# Reading the interface between a minibinder and a DUF433 protein

The surface this binder covers is mostly helical. It takes in the target's C-terminal helix, an arginine-rich patch where loop and helix meet, and an aromatic patch of tryptophan and phenylalanine. The target is a bacterial DUF433 domain-containing protein, and the binder is a three-helix minibinder of 64 residues. Every structure and binding effect here is computed rather than measured.

Target sequence: MQTDINTFITQSPQIRGSRPRIAGTGVTVRRVVNWYKQGFDPEEIADQFGHLTLAQVYAALAYYHANRDEIEQDLEAEERETSLLLQQCVQLAEAA

Starting binder sequence: SDEEALAQVIQLSKEILAIKFDMSVAKFESKIKNGELLPIQQKAYEDALVAAKNLVDYGAKLNQ

In silico complex, binder last:
Amino acid sequence: MQTDINTFITQSPQIRGSRPRIAGTGVTVRRVVNWYKQGFDPEEIADQFGHLTLAQVYAALAYYHANRDEIEQDLEAEERETSLLLQQCVQLAEAA
Amino acid sequence: SDEEALAQVIQLSKEILAIKFDMSVAKFESKIKNGELLPIQQKAYEDALVAAKNLVDYGAKLNQ
């Protein structure tokens, strides 16, 4: 039996803003990539997301490497958005 | 007040975490209430609460 990487990774308009995700889960490719970049190995990632198989994690990483520009742009946009919210947190604390 | 600032910082922290875990803030809050967060989500939430308190306490000290 051959397993196609597209069988593991899907996009749905109503789920996670159509972001690539592991089929049958709500776990996006960018979430797997973020933990991978922090130094977690694939087995640790599978355990942390509770019941992901190693095949599912590697499929997400393979999708990332095949679609680096897409995923990196999404990660950069996320970092910008969260950094702005963190700035608001600091401003609120200082204005108190 | 410090209590108002803390509530606002915690709310923003939930928005940040919801983004990082690819869900709406409303869904993230529901998972908190129902104990449905994954272990990494629960740890991140707990750490964010501590950080929010520390941040507000530091800001209040600067304004004394």

Each variant is made from, and compared with, the current lead, which at first is the starting binder. Replacements always belong to the binder.

## The C-terminal helix and the arginine patch

Binder V56, in helix 3, rests against target A93. Does V56R improve predicted binding over the current lead?

Prediction: No, binding declines. No reliable bound arrangement emerges, but a long, charged arginine probably suits this small nonpolar contact poorly.

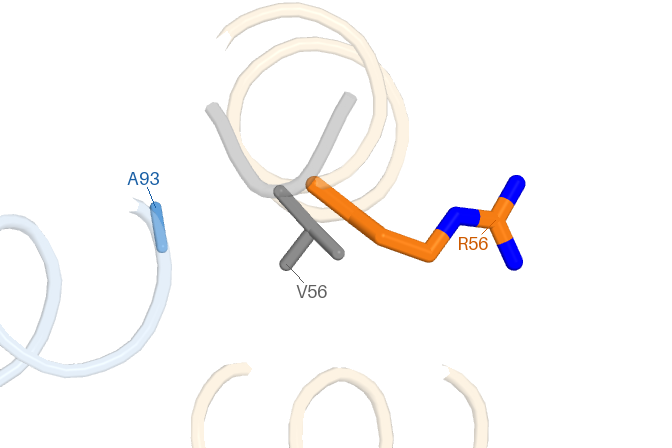
V56R beside target A93, with the old side chain in gray, the new one in orange and the target in blue. Throughout, dashed lines are the polar contacts of just the one model drawn; some don't hold up in repeat predictions, and the text doesn't count them.

Binder D22, in a loop, forms a salt bridge with target R30, hydrogen-bonds to target T28, makes a backbone hydrogen bond with target R16 and lies against target R31. Binder K27, in helix 2, sits near the like charge of that R16. Is modelled binding preserved in D22N+K27R?

Prediction: No, it is greatly reduced, and the binder cannot be placed with confidence. Losing the negative charge is a plausible cause, though position 27 also stays positive and may contribute.

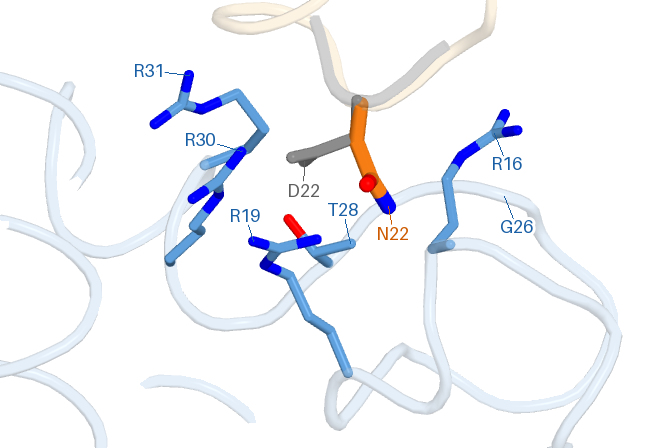
D22N laid onto the earlier design's pose, among target R16, T28, R30 and R31.

D22W+P39N replaces the same salt-bridging aspartate along with a helix 3 proline that grazes target Q48. Should we expect it to weaken or strengthen the association?

Prediction: It weakens it sharply, leaving the bound geometry uncertain. Bulky, uncharged tryptophan seems ill suited to the arginines, although its effect cannot be separated from that of P39N.

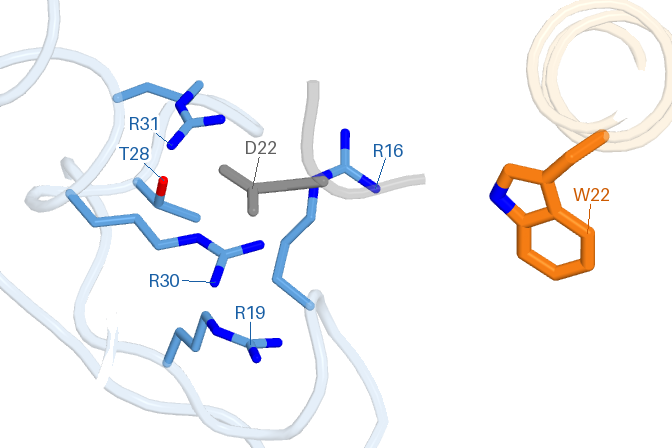
D22W overlaid on the earlier pose, near target R16, T28, R30 and R31.

Binder L12, in helix 1, lies against target Q88 and C89, while binder V56 meets target A93. Does L12F+V56R improve computed binding?

Prediction: No, it falls steeply, with no dependable contacts to inspect. V56R alone costs less, which suggests that phenylalanine adds a penalty, perhaps by crowding the target helix.

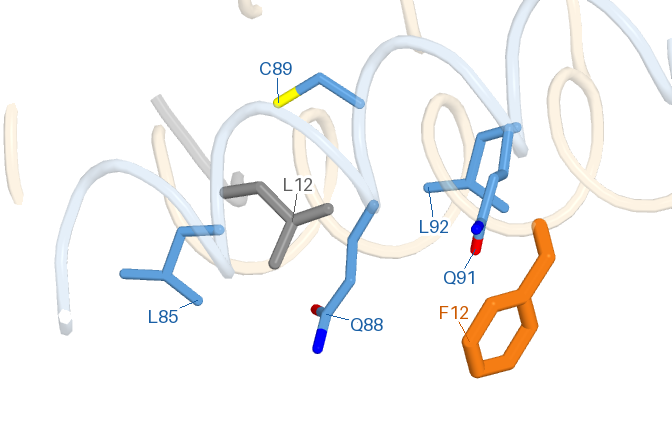
L12F overlaid on the earlier pose, facing target L85, Q88, C89 and L92.

D22Y changes only the aspartate that pairs with target R30 and hydrogen-bonds to target T28. Does predicted binding survive?

Prediction: It is heavily reduced, and no convincing complex forms. This time the loss belongs to position 22 alone, probably because a large neutral ring cannot stand in for a compact carboxylate.

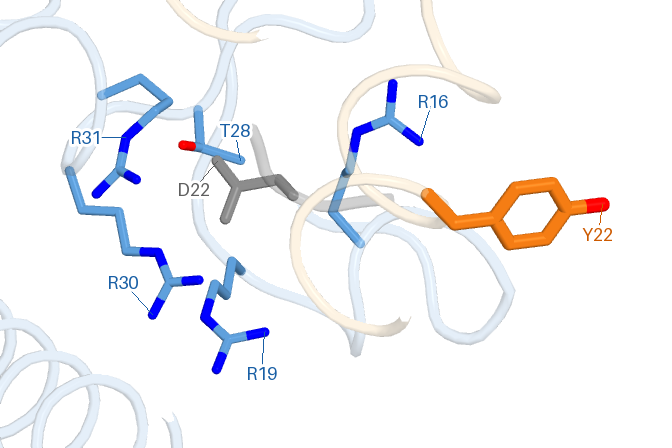
D22Y overlaid on the earlier pose, with target R16, T28, R30 and R31.

## The aromatic patch and other nonpolar contacts

Binder V9, in helix 1, touches target C89 and L92, and binder L38, in a loop, leans on target F49. Does V9Y+L38N weaken or strengthen the modelled association?

Prediction: It weakens it greatly, and the binder's placement is unresolved. Tyrosine may be too large, asparagine may give up a hydrophobic contact, or both.

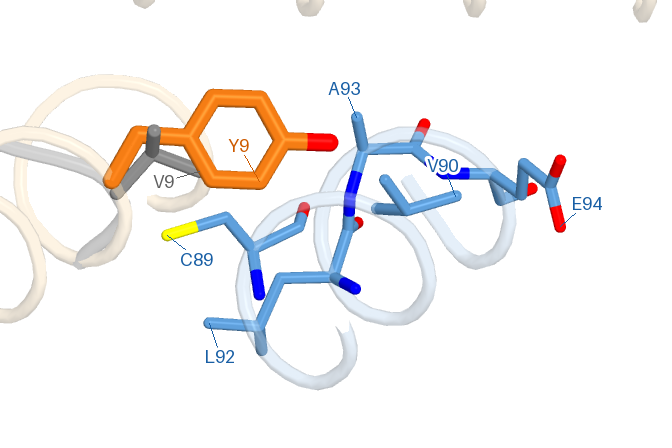
V9Y overlaid on the earlier pose, beside target C89, L92 and A93.

Binder I40, in helix 3, sits against target W35, Q48 and F49. Is I40Y expected to bind better than the current lead?

Prediction: Yes, far better, and it becomes the current lead. The tyrosine contacts target W35 and F49, and its broad ring probably complements these aromatic neighbours better than branched isoleucine does.

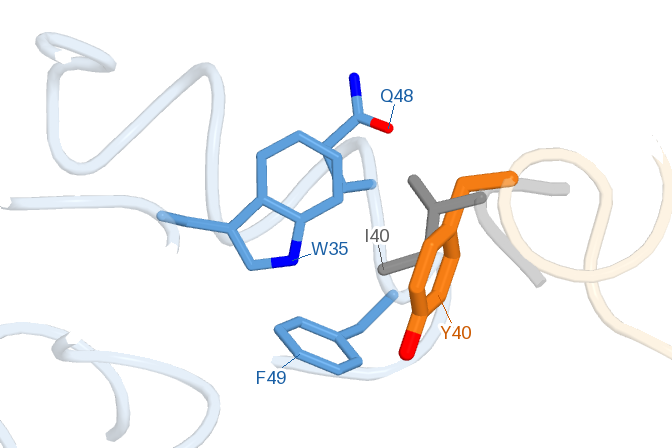
I40Y with target W35, Q48 and F49.

## Binder helix 1 and the loop that follows it

Binder I19 lies across target E78, E81 and T82 and makes a backbone hydrogen bond with target R30. Is computed binding preserved in I19Y?

Prediction: No, it drops a long way. Without a trustworthy bound structure the reason is tentative, but the ring may not fit the space that isoleucine occupies.

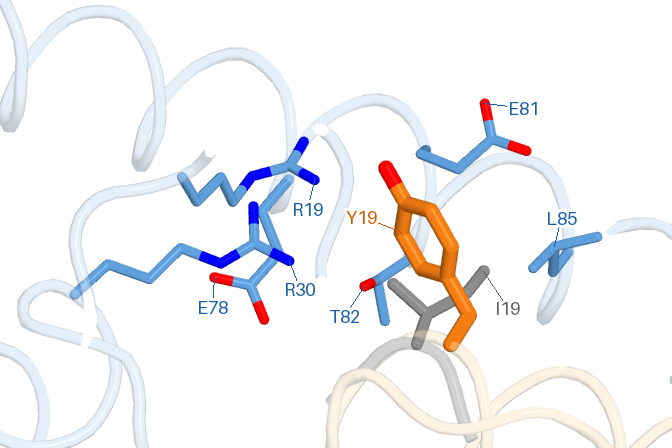
I19Y near target R30, E78, E81 and T82.

In the current lead, binder D22 forms salt bridges with target R31 as well as R30. Does D22F weaken or strengthen the predicted association?

Prediction: It weakens it severely, with no clear docking arrangement. Phenylalanine offers neither charge nor side-chain hydrogen bonds, and the missing carboxylate is the likely thread linking the replacements tried here.

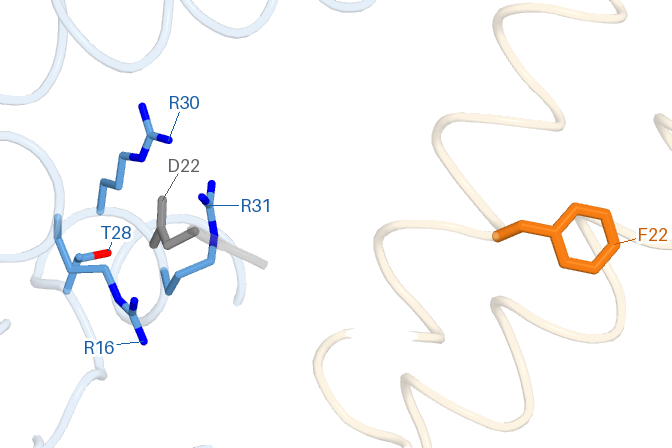
D22F overlaid on the earlier pose, among target R16, T28, R30 and R31.

Binder V9 contacts target C89 and L92, whereas binder E15 only brushes target L85. Does V9T+E15D improve modelled binding?

Prediction: No, it declines sharply. The threonine keeps target C89 but loses L92, and the aspartate still just brushes target L85. Polarity at a hydrophobic contact is the likelier cause, though neither replacement is tested alone.

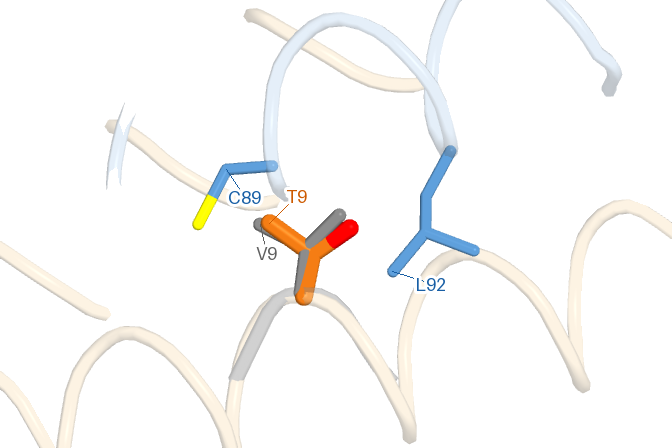
V9T beside target C89 and L92.

## Around the target's C-terminus

Binder N63, in helix 3, hydrogen-bonds to the backbone of target E94 and A96. Is predicted binding preserved in N63R?

Prediction: Preserved and improved, so N63R joins I40Y in the current lead. Arginine keeps those bonds, adds one to the backbone of target A93 and rests on target A96. Its reach and positive charge probably suit the exposed carbonyls where a helix ends.

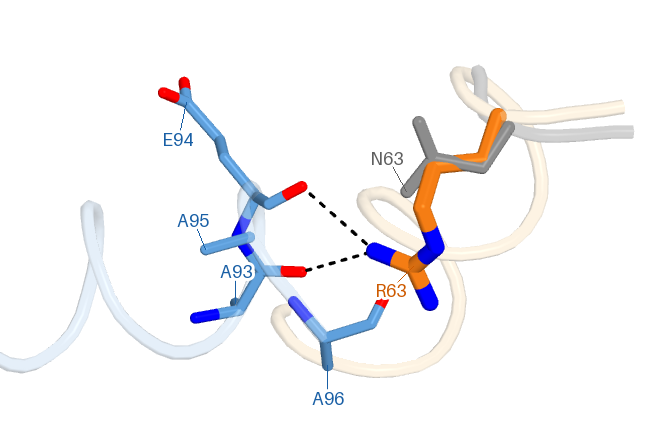
N63R with target A93, E94, A95 and A96.

Binder V9 still meets target C89 and L92, and binder F21, at the end of helix 1, hardly reaches target R31. Does V9I+F21N weaken or strengthen the computed association?

Prediction: It strengthens it, and both replacements enter the current lead. Isoleucine keeps valine's contacts and adds target A93, while asparagine stays marginal to target R31. Binder D22 also comes near the like charge of target E78. Fuller packing at position 9 could explain the gain, but the credit cannot be divided.

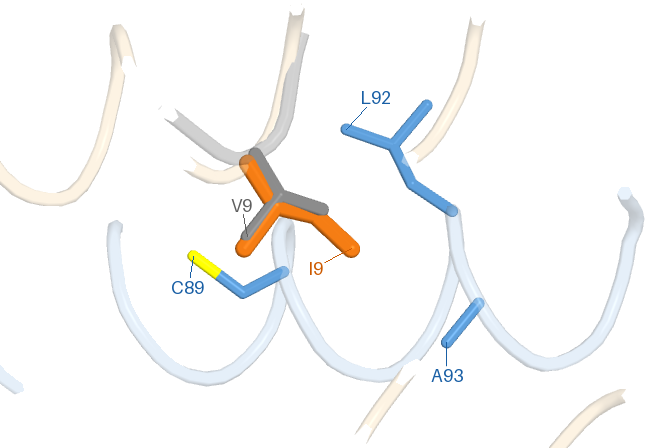
V9I beside target C89, L92 and A93.

## Where binder helix 1 meets charged residues

Binder I19 covers target E78, E81 and T82, and its backbone hydrogen bond now goes to target R31. Does I19K improve predicted binding?

Prediction: No, it falls greatly. Lysine keeps the backbone bond and gains a salt bridge with target E81, but loses the packing on target E78 and T82. The charge pair apparently cannot repay the loss of isoleucine's fit, which would also account for I19Y.

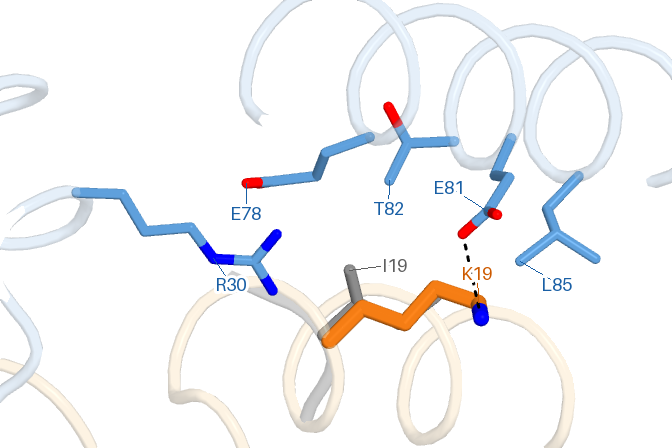
I19K near target E78, E81 and T82.

Binder E15 makes only glancing contact with target L85. Is modelled binding preserved in E15Q?

Prediction: Yes, essentially preserved, and the current lead stays. Glutamine is just as peripheral, so the charge here seems to matter little.

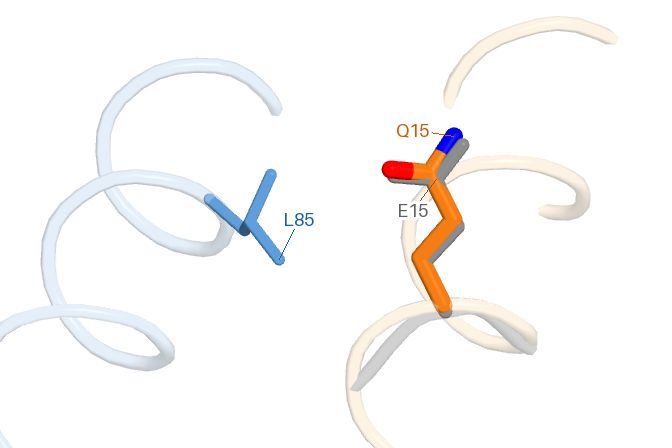
E15Q beside target L85.

Binder K20 makes a backbone hydrogen bond with target R31 and touches target T82, while binder D47, in helix 3, has no lasting target contact. Does K20R+D47N weaken or strengthen the predicted association?

Prediction: It does neither, and the pair is not kept. Arginine retains the backbone bond but loses target T82, and the asparagine likewise finds no steady partner. Both changes may be neutral, or they may offset each other.

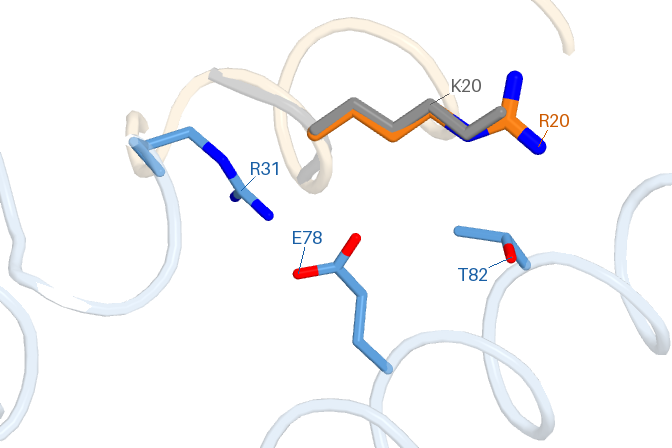
K20R, from K20R+D47N, near target R31, E78 and T82.

K20R alone replaces that lysine beside target R31 and T82. Does it improve computed binding?

Prediction: No, binding is on a par, and the current lead is unchanged. Again the backbone bond persists and the contact with target T82 goes. That contact therefore seems dispensable, and D47N probably has little effect.

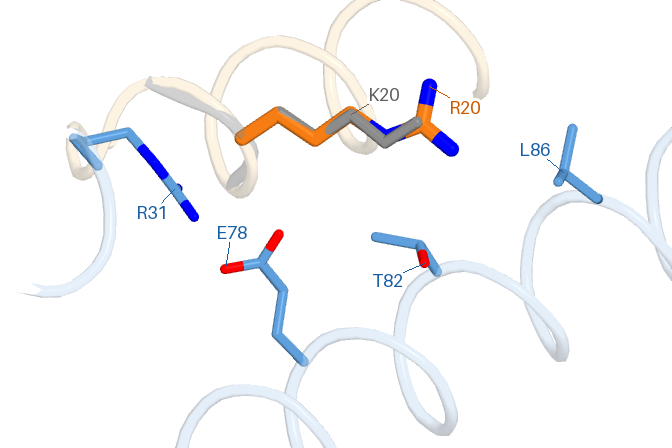
K20R with target R31, E78, T82 and L86.

## What this target wants from a binder

The best design overall carries V9I+F21N+I40Y+N63R. It is predicted to bind far better than the start, with a confidently modelled interface.

Final binder sequence: SDEEALAQIIQLSKEILAIKNDMSVAKFESKIKNGELLPYQQKAYEDALVAAKNLVDYGAKLRQ

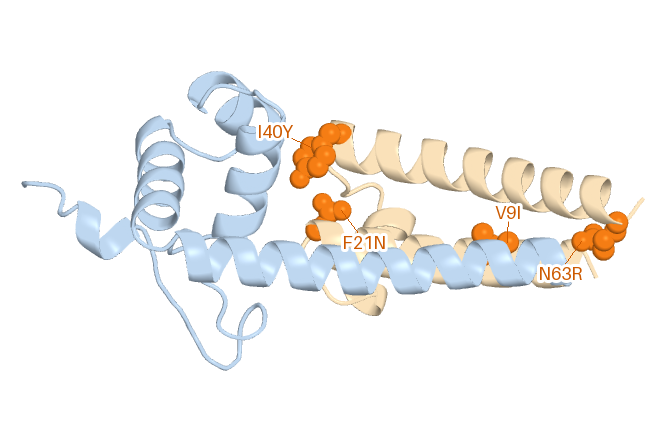
The whole final complex, with the target in pale blue, the binder in pale orange and side chains that differ from the start as orange spheres.

The predictions favor medium-sized aliphatic side chains along the target's C-terminal helix, supplied by binder I9, L12, I16, I19 and L55, although positions 16 and 55 are never varied. They favor aspartate at binder position 22, facing target T28, R30 and R31. At position 40 they prefer tyrosine, which in the final model lies against target W35 and Q48, and at position 63 an arginine that reaches the target's terminal backbone. Binder positions 15, 20 and 47 appear to tolerate E15Q, K20R and D47N.

The predictions argue against removing the carboxylate at binder position 22, placing tyrosine or lysine at 19, or placing arginine at 56. Less directly, paired replacements warn against large rings at 9 and 12 and polarity at 9. Even a new salt bridge can accompany weaker predicted binding when it displaces a well-fitted hydrophobic side chain.